User: The target is small ribosomal subunit protein bS20, from bacteria.

Target sequence: MANTLSAERRMRKSARRHQRNKAVRSRLKTLQKRFLASVQQGKKDEAAAALRTMQSALDKAVKSGVIQKATASRKKSRLSVKLASLK

Starting minibinder sequence: QLERMERYIERVARNPNPSEAQLRRLARILRRLWAIIQRIDDADDAADEAQEEAEEPEEPEEDRAARRRRNRLARRVLRMIALINRIENQ

Here is the predicted structure of the unmutated complex.
């Protein structure tokens, strides 16, 4: 009996957390696409600024528990290498 | 095949006065290289999402090996892109 009410609360919490995490991941994908477009267009200053924004968003996602630190580190590394291709 | 594209890029890089035909071919190669990067990024993003949803502390070795292979390919492709960019900006 008591486990049924507790299970319902856990399900609602899980659903809200999933929706927040999905929104964060969607924003990260959008920021990544904007960064890559800047790199492909050769816009060094825009790409550098977009990279800083992306790195900040990745750090916030780690602090919020949305992604693991290792995941953020891999993404930062991959993005940095792409910025370097503009030299 | 990447090897053929790479050899062509390096040959044009040694030419101080590339022809218009050579520059047009480099532009087509550049588009293909960015498409490869996009496919690699999509695969890495999918692997990241799968790992996070599994809520496991370690990724299987087979999946880690796949990431290493994609990373090596991406670095090779980005080097080729950088060389084309240098040719076009001289």

Expert: The structures and binding changes discussed here all come from computational predictions of the interface, and none is measured.

User: Does the R67Q variant gain or lose affinity relative to the starting binder?

Expert: It is predicted to gain affinity. The binder's R67, on helix 3, rests against the target's R74 and brings its positive charge close to both R74 and R78. Glutamine keeps the packing on R74 and hydrogen bonds to both arginines, so the gain probably comes from replacing repulsion with a neutral polar partner. Elsewhere, binder R75 picks up target V81, while binder E49 loses its salt bridge to target K29 and binder A82 leaves target S85. R67Q becomes the parent, the design that new mutations are made on and compared with.

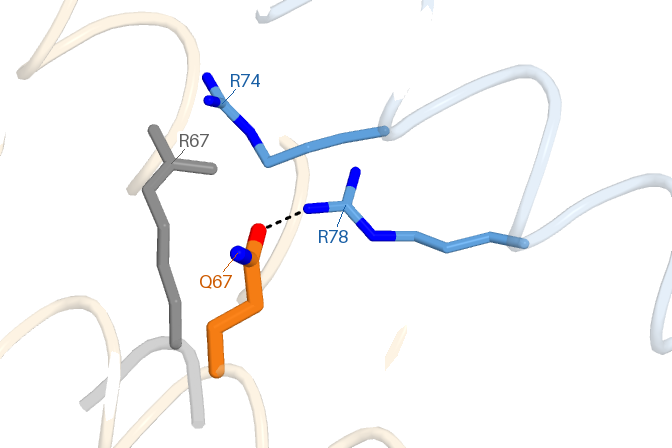
R67Q beside target R74 and R78, with the old side chain in gray, the new one in orange and target residues in blue. The close-ups each come from a single predicted structure, whose polar contacts are dashed; a bond that most other predictions lack is treated as absent in the text.

User: Assess whether D48E is likely to gain or lose affinity for the target.

Expert: It is likely to lose a great deal, by the predictions. The binder's D48, on helix 2, packs against target T71 and forms salt bridges with R74, K75 and R78. Glutamate has the same charge but is one carbon longer, and it keeps only T71 and K75. Binder E52 also loses its hold on target I67 and Q68, though binder E49 regains target K29. This basic cluster seems to need the charge at exactly the reach of aspartate. The parent keeps D48.

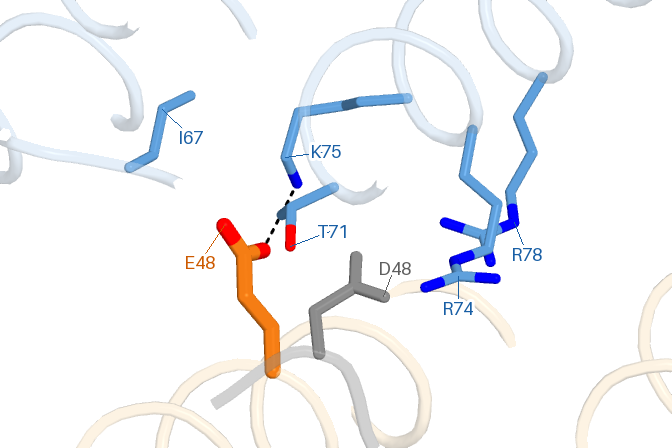
D48E with target I67, T71, R74, K75 and R78.

User: Does D44E strengthen binding?

Expert: No, predicted binding gets weaker. At position 44 of the binder's helix 2, either acid packs against target R78 and forms a salt bridge with it. The differences lie elsewhere: binder Q67 loses its hydrogen bonds to target R74 and R78, while binder E49 regains target K29. The longer side chain may disturb the arrangement around R78, a partner it shares with Q67. D44 stays.

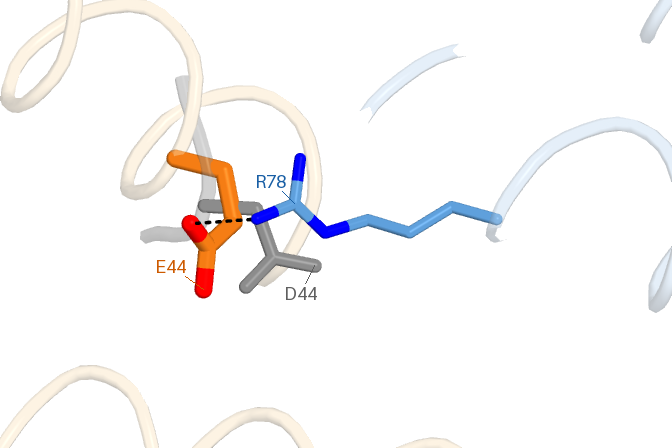
D44E with target R78.

User: Would D41S hurt the binder's grip on the target?

Expert: No, it is predicted to improve it. The binder's D41, on helix 2, forms a salt bridge with target K82, whereas serine hydrogen bonds to target Q32. Binder D45 also reaches Q32, and binder E49 pairs with target K29 again. In exchange, binder Q67 loses its bond to target R74 and binder R75 leaves target V81. A small, neutral side chain may let this stretch of helix settle against Q32, which would be worth more than the lost charge pair. The parent is now R67Q+D41S.

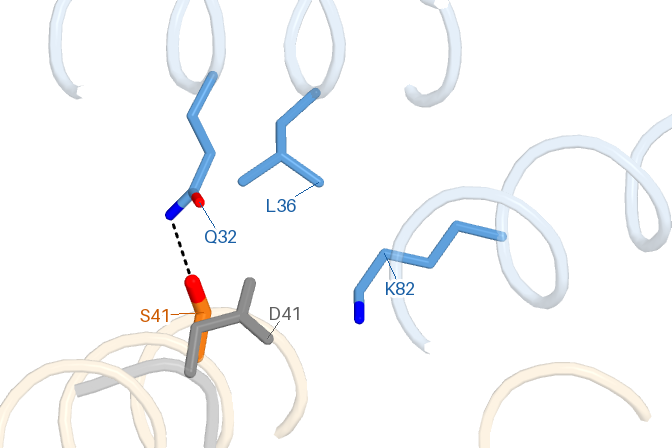
D41S with target Q32, L36 and K82.

User: Should I prioritize D48I when choosing which binders to make?

Expert: No, deprioritize it, as predicted binding falls sharply. In this parent, D48 packs on target T71 and K75 and pairs with R74, K75 and R78. With isoleucine the complex cannot be placed reliably, so there are no new contacts to read. A hydrophobic side chain presumably leaves those clustered positive charges without their shared partner.

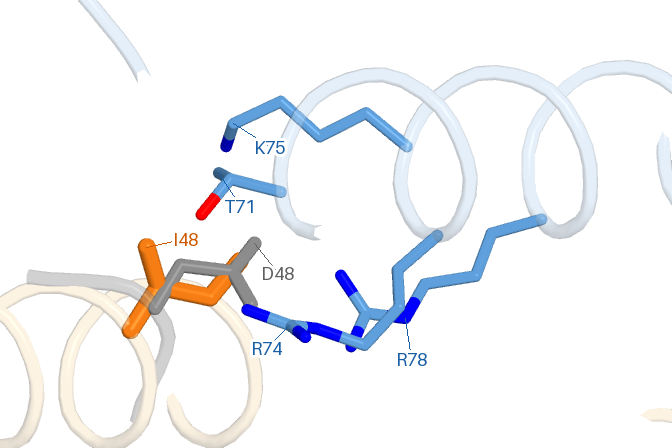
D48I laid onto the parent's pose, with target T71, R74, K75 and R78.

User: Is the effect of E52L on affinity positive, negative or null?

Expert: Strongly negative, in the prediction. The binder's E52, on helix 2, lies against I67 and Q68 in a target loop and hydrogen bonds to the Q68 backbone and to T71. Leucine retains only the packing on I67. It can stand in for the carbon portion of glutamate but cannot accept hydrogen bonds, which appear to be what secures this loop. E52 stays.

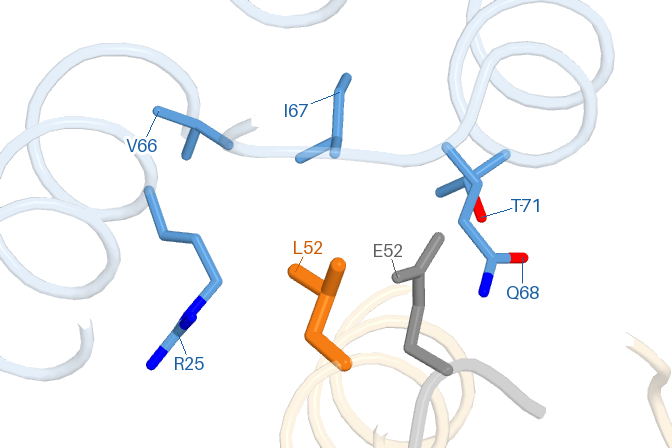
E52L with target R25, V66, I67, Q68 and T71.

User: Tell me whether L78I loses or gains affinity relative to the parent.

Expert: Neither gain nor loss is predicted. The binder's L78, on helix 3, packs against target K82 and S85. Isoleucine keeps both and adds V39 and L86, but the binder shifts position. Its W34 trades target V39 for L36 and A37, its L30 meets target Q40, and its E49 loses target K29. The gains and losses seem to cancel, and the mutation is not carried forward.

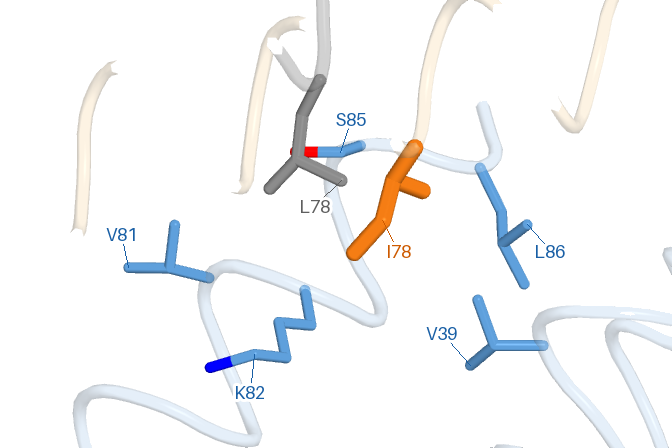
L78I with target V39, V81, K82, S85 and L86.

User: Is W34I likely to gain or lose affinity?

Expert: It is expected to lose affinity by a wide margin. The binder's W34, on helix 2, covers target V39 and Q40. Isoleucine only grazes Q40, and the binder moves on the target. Both side chains are hydrophobic, so what is missing is probably the reach and broad surface of the tryptophan ring. The parent keeps W34.

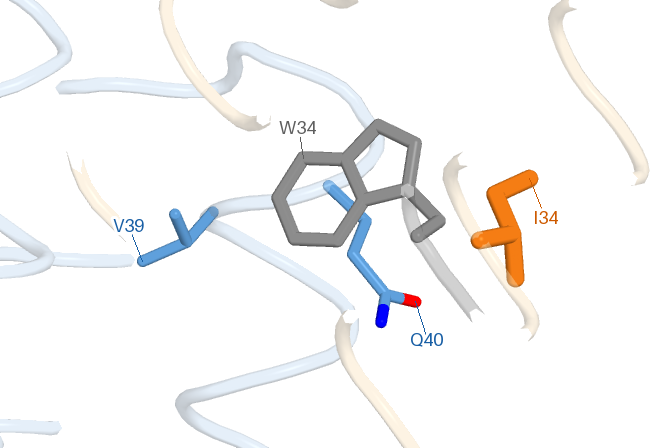
W34I with target V39 and Q40.

User: Does E59D strengthen binding?

Expert: No, modelled binding stays about the same. E59 sits in a binder loop and just brushes target R74, and the shorter aspartate has no lasting contact with the target. Binder Q51 gains a hydrogen bond to R74, without a clear net benefit. This position appears peripheral, and the parent is unchanged.

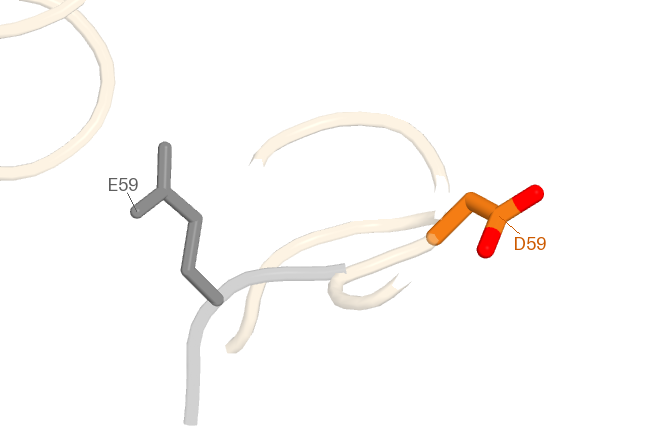
E59D, with the parent laid onto the variant's pose and no target residue near enough to draw.

User: Would L78V hurt the binder's grip?

Expert: No, the prediction is a better grip. Where leucine packs on target K82 and S85, valine packs on V81, A84 and S85. Other binder residues join in: I37 meets target K82, R75 meets target V81, and I81 meets target S85. Isoleucine is also branched near the backbone and brings no gain, so the likelier explanation is valine's smaller size, which may let the helices nest more closely. The parent becomes R67Q+D41S+L78V.

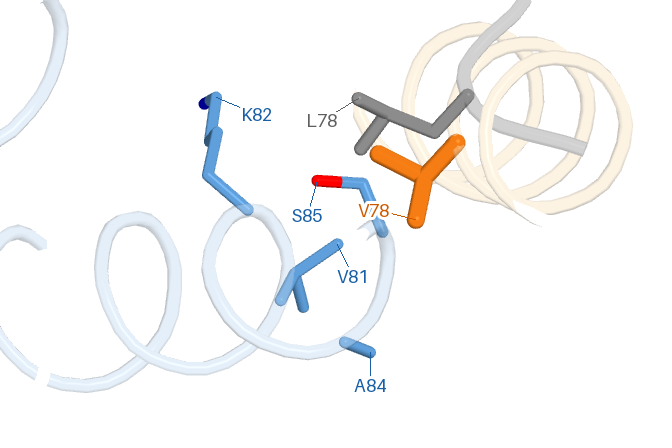
L78V with target V81, K82, A84 and S85.

User: Should I prioritize E52H?

Expert: No, predicted binding falls. E52 packs on target I67, Q68 and T71 and hydrogen bonds to T71 and the Q68 backbone, while histidine makes only glancing contact with Q68. The binder also shifts: its V78 loses target V81 and A84, its W34 moves from target V39 to L36, and its L30 engages target Q40. As with leucine, the hydrogen bonds are gone, which suggests that polarity is not enough without glutamate's shape and accepting oxygens.

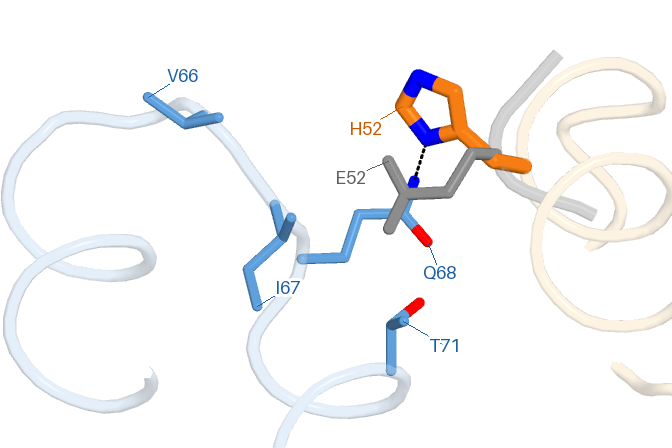
E52H with target V66, I67, Q68 and T71.

User: Is the effect of A82L positive, negative or null?

Expert: The computed effect is negative, and large. The binder's A82, on helix 3, sits against target S85. Leucine contacts target L86 instead, while binder V78 loses target A84 and binder I81 loses target S85. The added bulk probably props apart helices that alanine allows to meet. A82 stays.

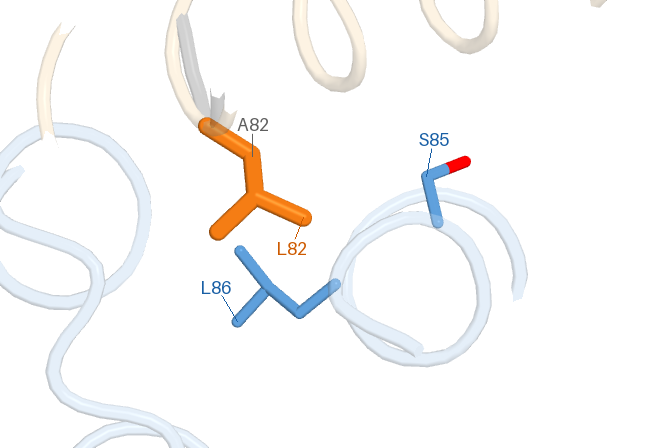
A82L, with the parent laid onto the variant's pose, beside target S85 and L86.

User: Does Q67N lose or gain affinity against the parent?

Expert: Neither, according to the prediction. The binder's Q67 hydrogen bonds to target R78, and the shorter asparagine does the same. Set beside R67Q, this suggests that a neutral polar group in place of a positive charge matters more here than exact length. The parent keeps Q67.

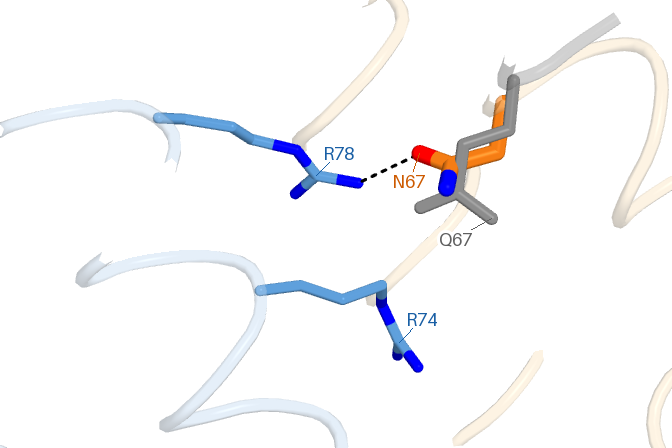
Q67N with target R74 and R78.

User: Assess whether D48E, made on the present parent, is likely to gain or lose affinity.

Expert: A heavy loss is predicted, as it is without D41S and L78V. D48 still packs on target T71 and bridges R74, K75 and R78, but this time the glutamate variant has no dependable binding arrangement at all. The improvements elsewhere do not seem to make room for a longer acid.

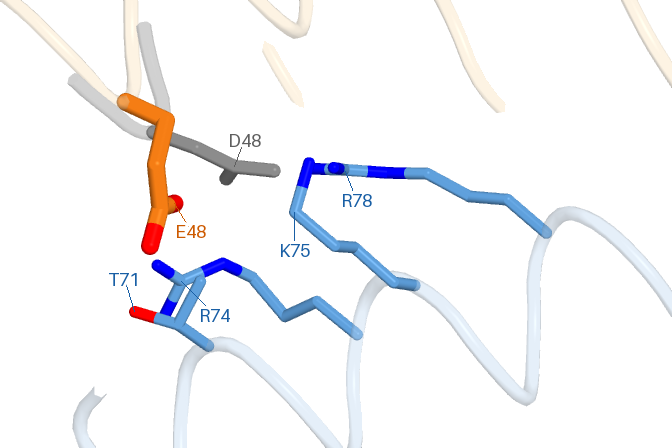
D48E laid onto the present parent's pose, with target T71, R74, K75 and R78.

User: Does D45R strengthen binding?

Expert: No, predicted binding gets much weaker. The binder's D45, on helix 2, hydrogen bonds to target Q32 and forms a salt bridge with K75. How the arginine variant would sit is uncertain. Reversing the charge would both remove that salt bridge and put a long, positive side chain beside K75, a plausible cause of the loss. D45 stays.

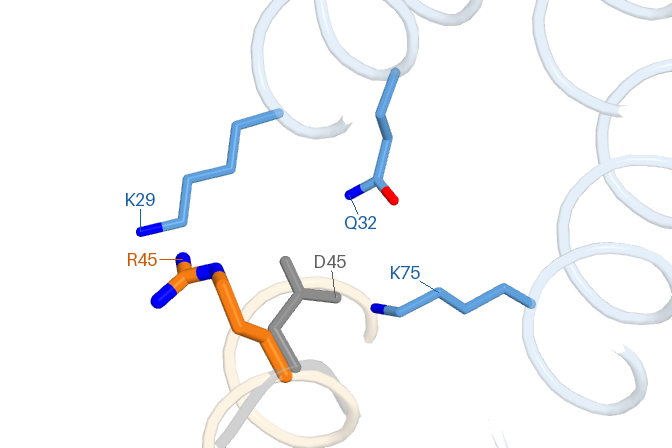
D45R laid onto the parent's pose, with target K29, Q32 and K75.

User: Would D44Y hurt the binder's grip?

Expert: Yes, it is expected to weaken binding severely. D44 packs against target R78 and pairs with its charge, and the tyrosine variant yields no trustworthy complex. Glutamate keeps the charge and costs less, while tyrosine drops it and adds a ring, so both compactness and negative charge probably count here.

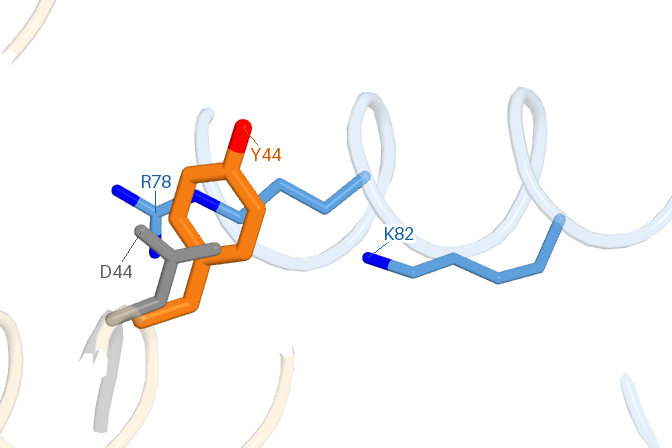
D44Y laid onto the parent's pose, with target R78 and K82.

User: Should I prioritize D48N?

Expert: No, predicted binding falls steeply, and the variant's placement is too uncertain to assign contacts. Asparagine is nearly the shape of aspartate but cannot form its salt bridges to target R74, K75 and R78. The right size without the charge appears insufficient.

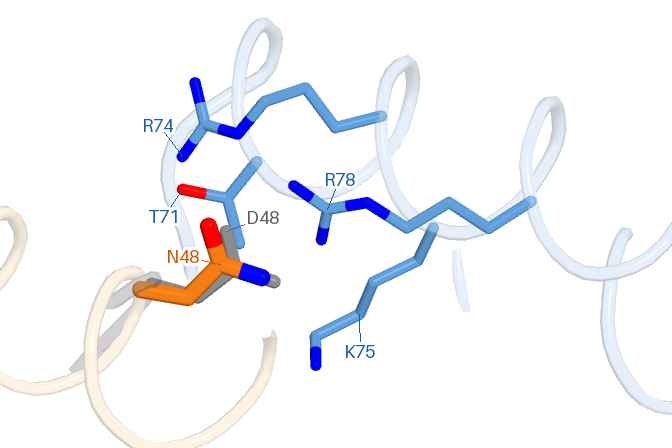
D48N laid onto the parent's pose, with target T71, R74, K75 and R78.

User: Is the effect of D48Q positive, negative or null?

Expert: It is predicted to be strongly negative, again without a well-defined complex. Glutamine is both longer than aspartate and uncharged, so it probably matches neither the spacing nor the charge of target R74, K75 and R78. The parent keeps D48.

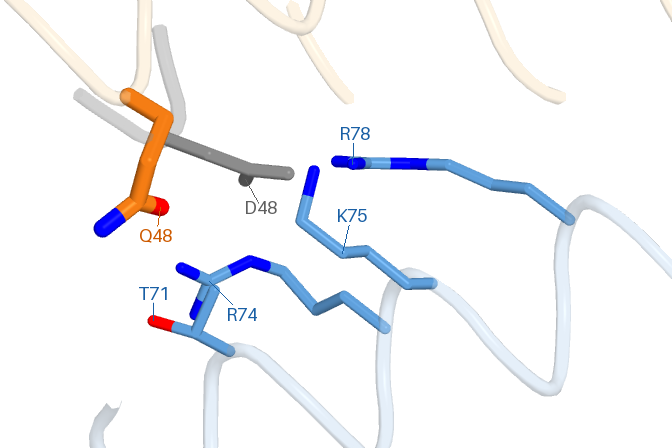
D48Q laid onto the parent's pose, with target T71, R74, K75 and R78.

User: Which design is best overall, and what does this target want from a binder?

Expert: The best is R67Q+D41S+L78V, which has a confidently modelled interface and is predicted to bind far better than the starting design.

Its sequence is: QLERMERYIERVARNPNPSEAQLRRLARILRRLWAIIQRISDADDAADEAQEEAEEPEEPEEDRAAQRRRNRLARRVVRMIALINRIENQ

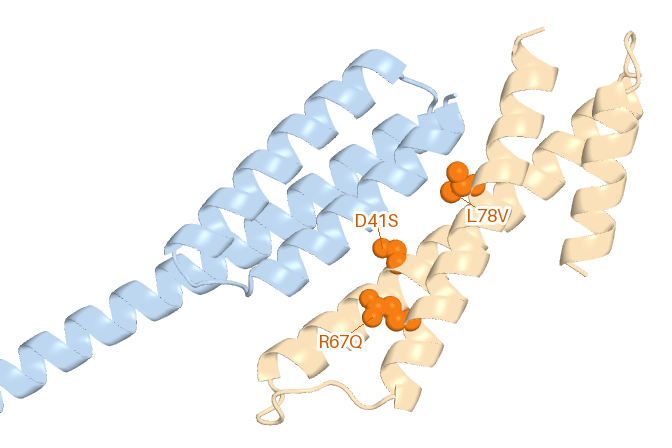
The whole final complex, with the target in pale blue, the binder in pale orange and the side chains that differ from the start as orange spheres.

The predictions favor short acids on binder helix 2 facing the target's R74, K75 and R78. Binder D48 appears to need both its charge and its length, with D44 and D45 in support. Binder E52 holds the target's I67 and Q68 loop and T71 through packing and hydrogen bonds, and the large ring of binder W34 covers target V39 and Q40.

Around those anchors, they favor a neutral amide at binder position 67 beside target R78, and serine at 41 toward target Q32. Against the target's V81, A84 and S85, they prefer small hydrophobic side chains, valine at binder position 78 and alanine at 82.

They argue against positive charge at binder positions 45 and 67, longer or uncharged replacements at 44 and 48, losing the hydrogen bonds at 52, shrinking W34, and adding bulk at 82.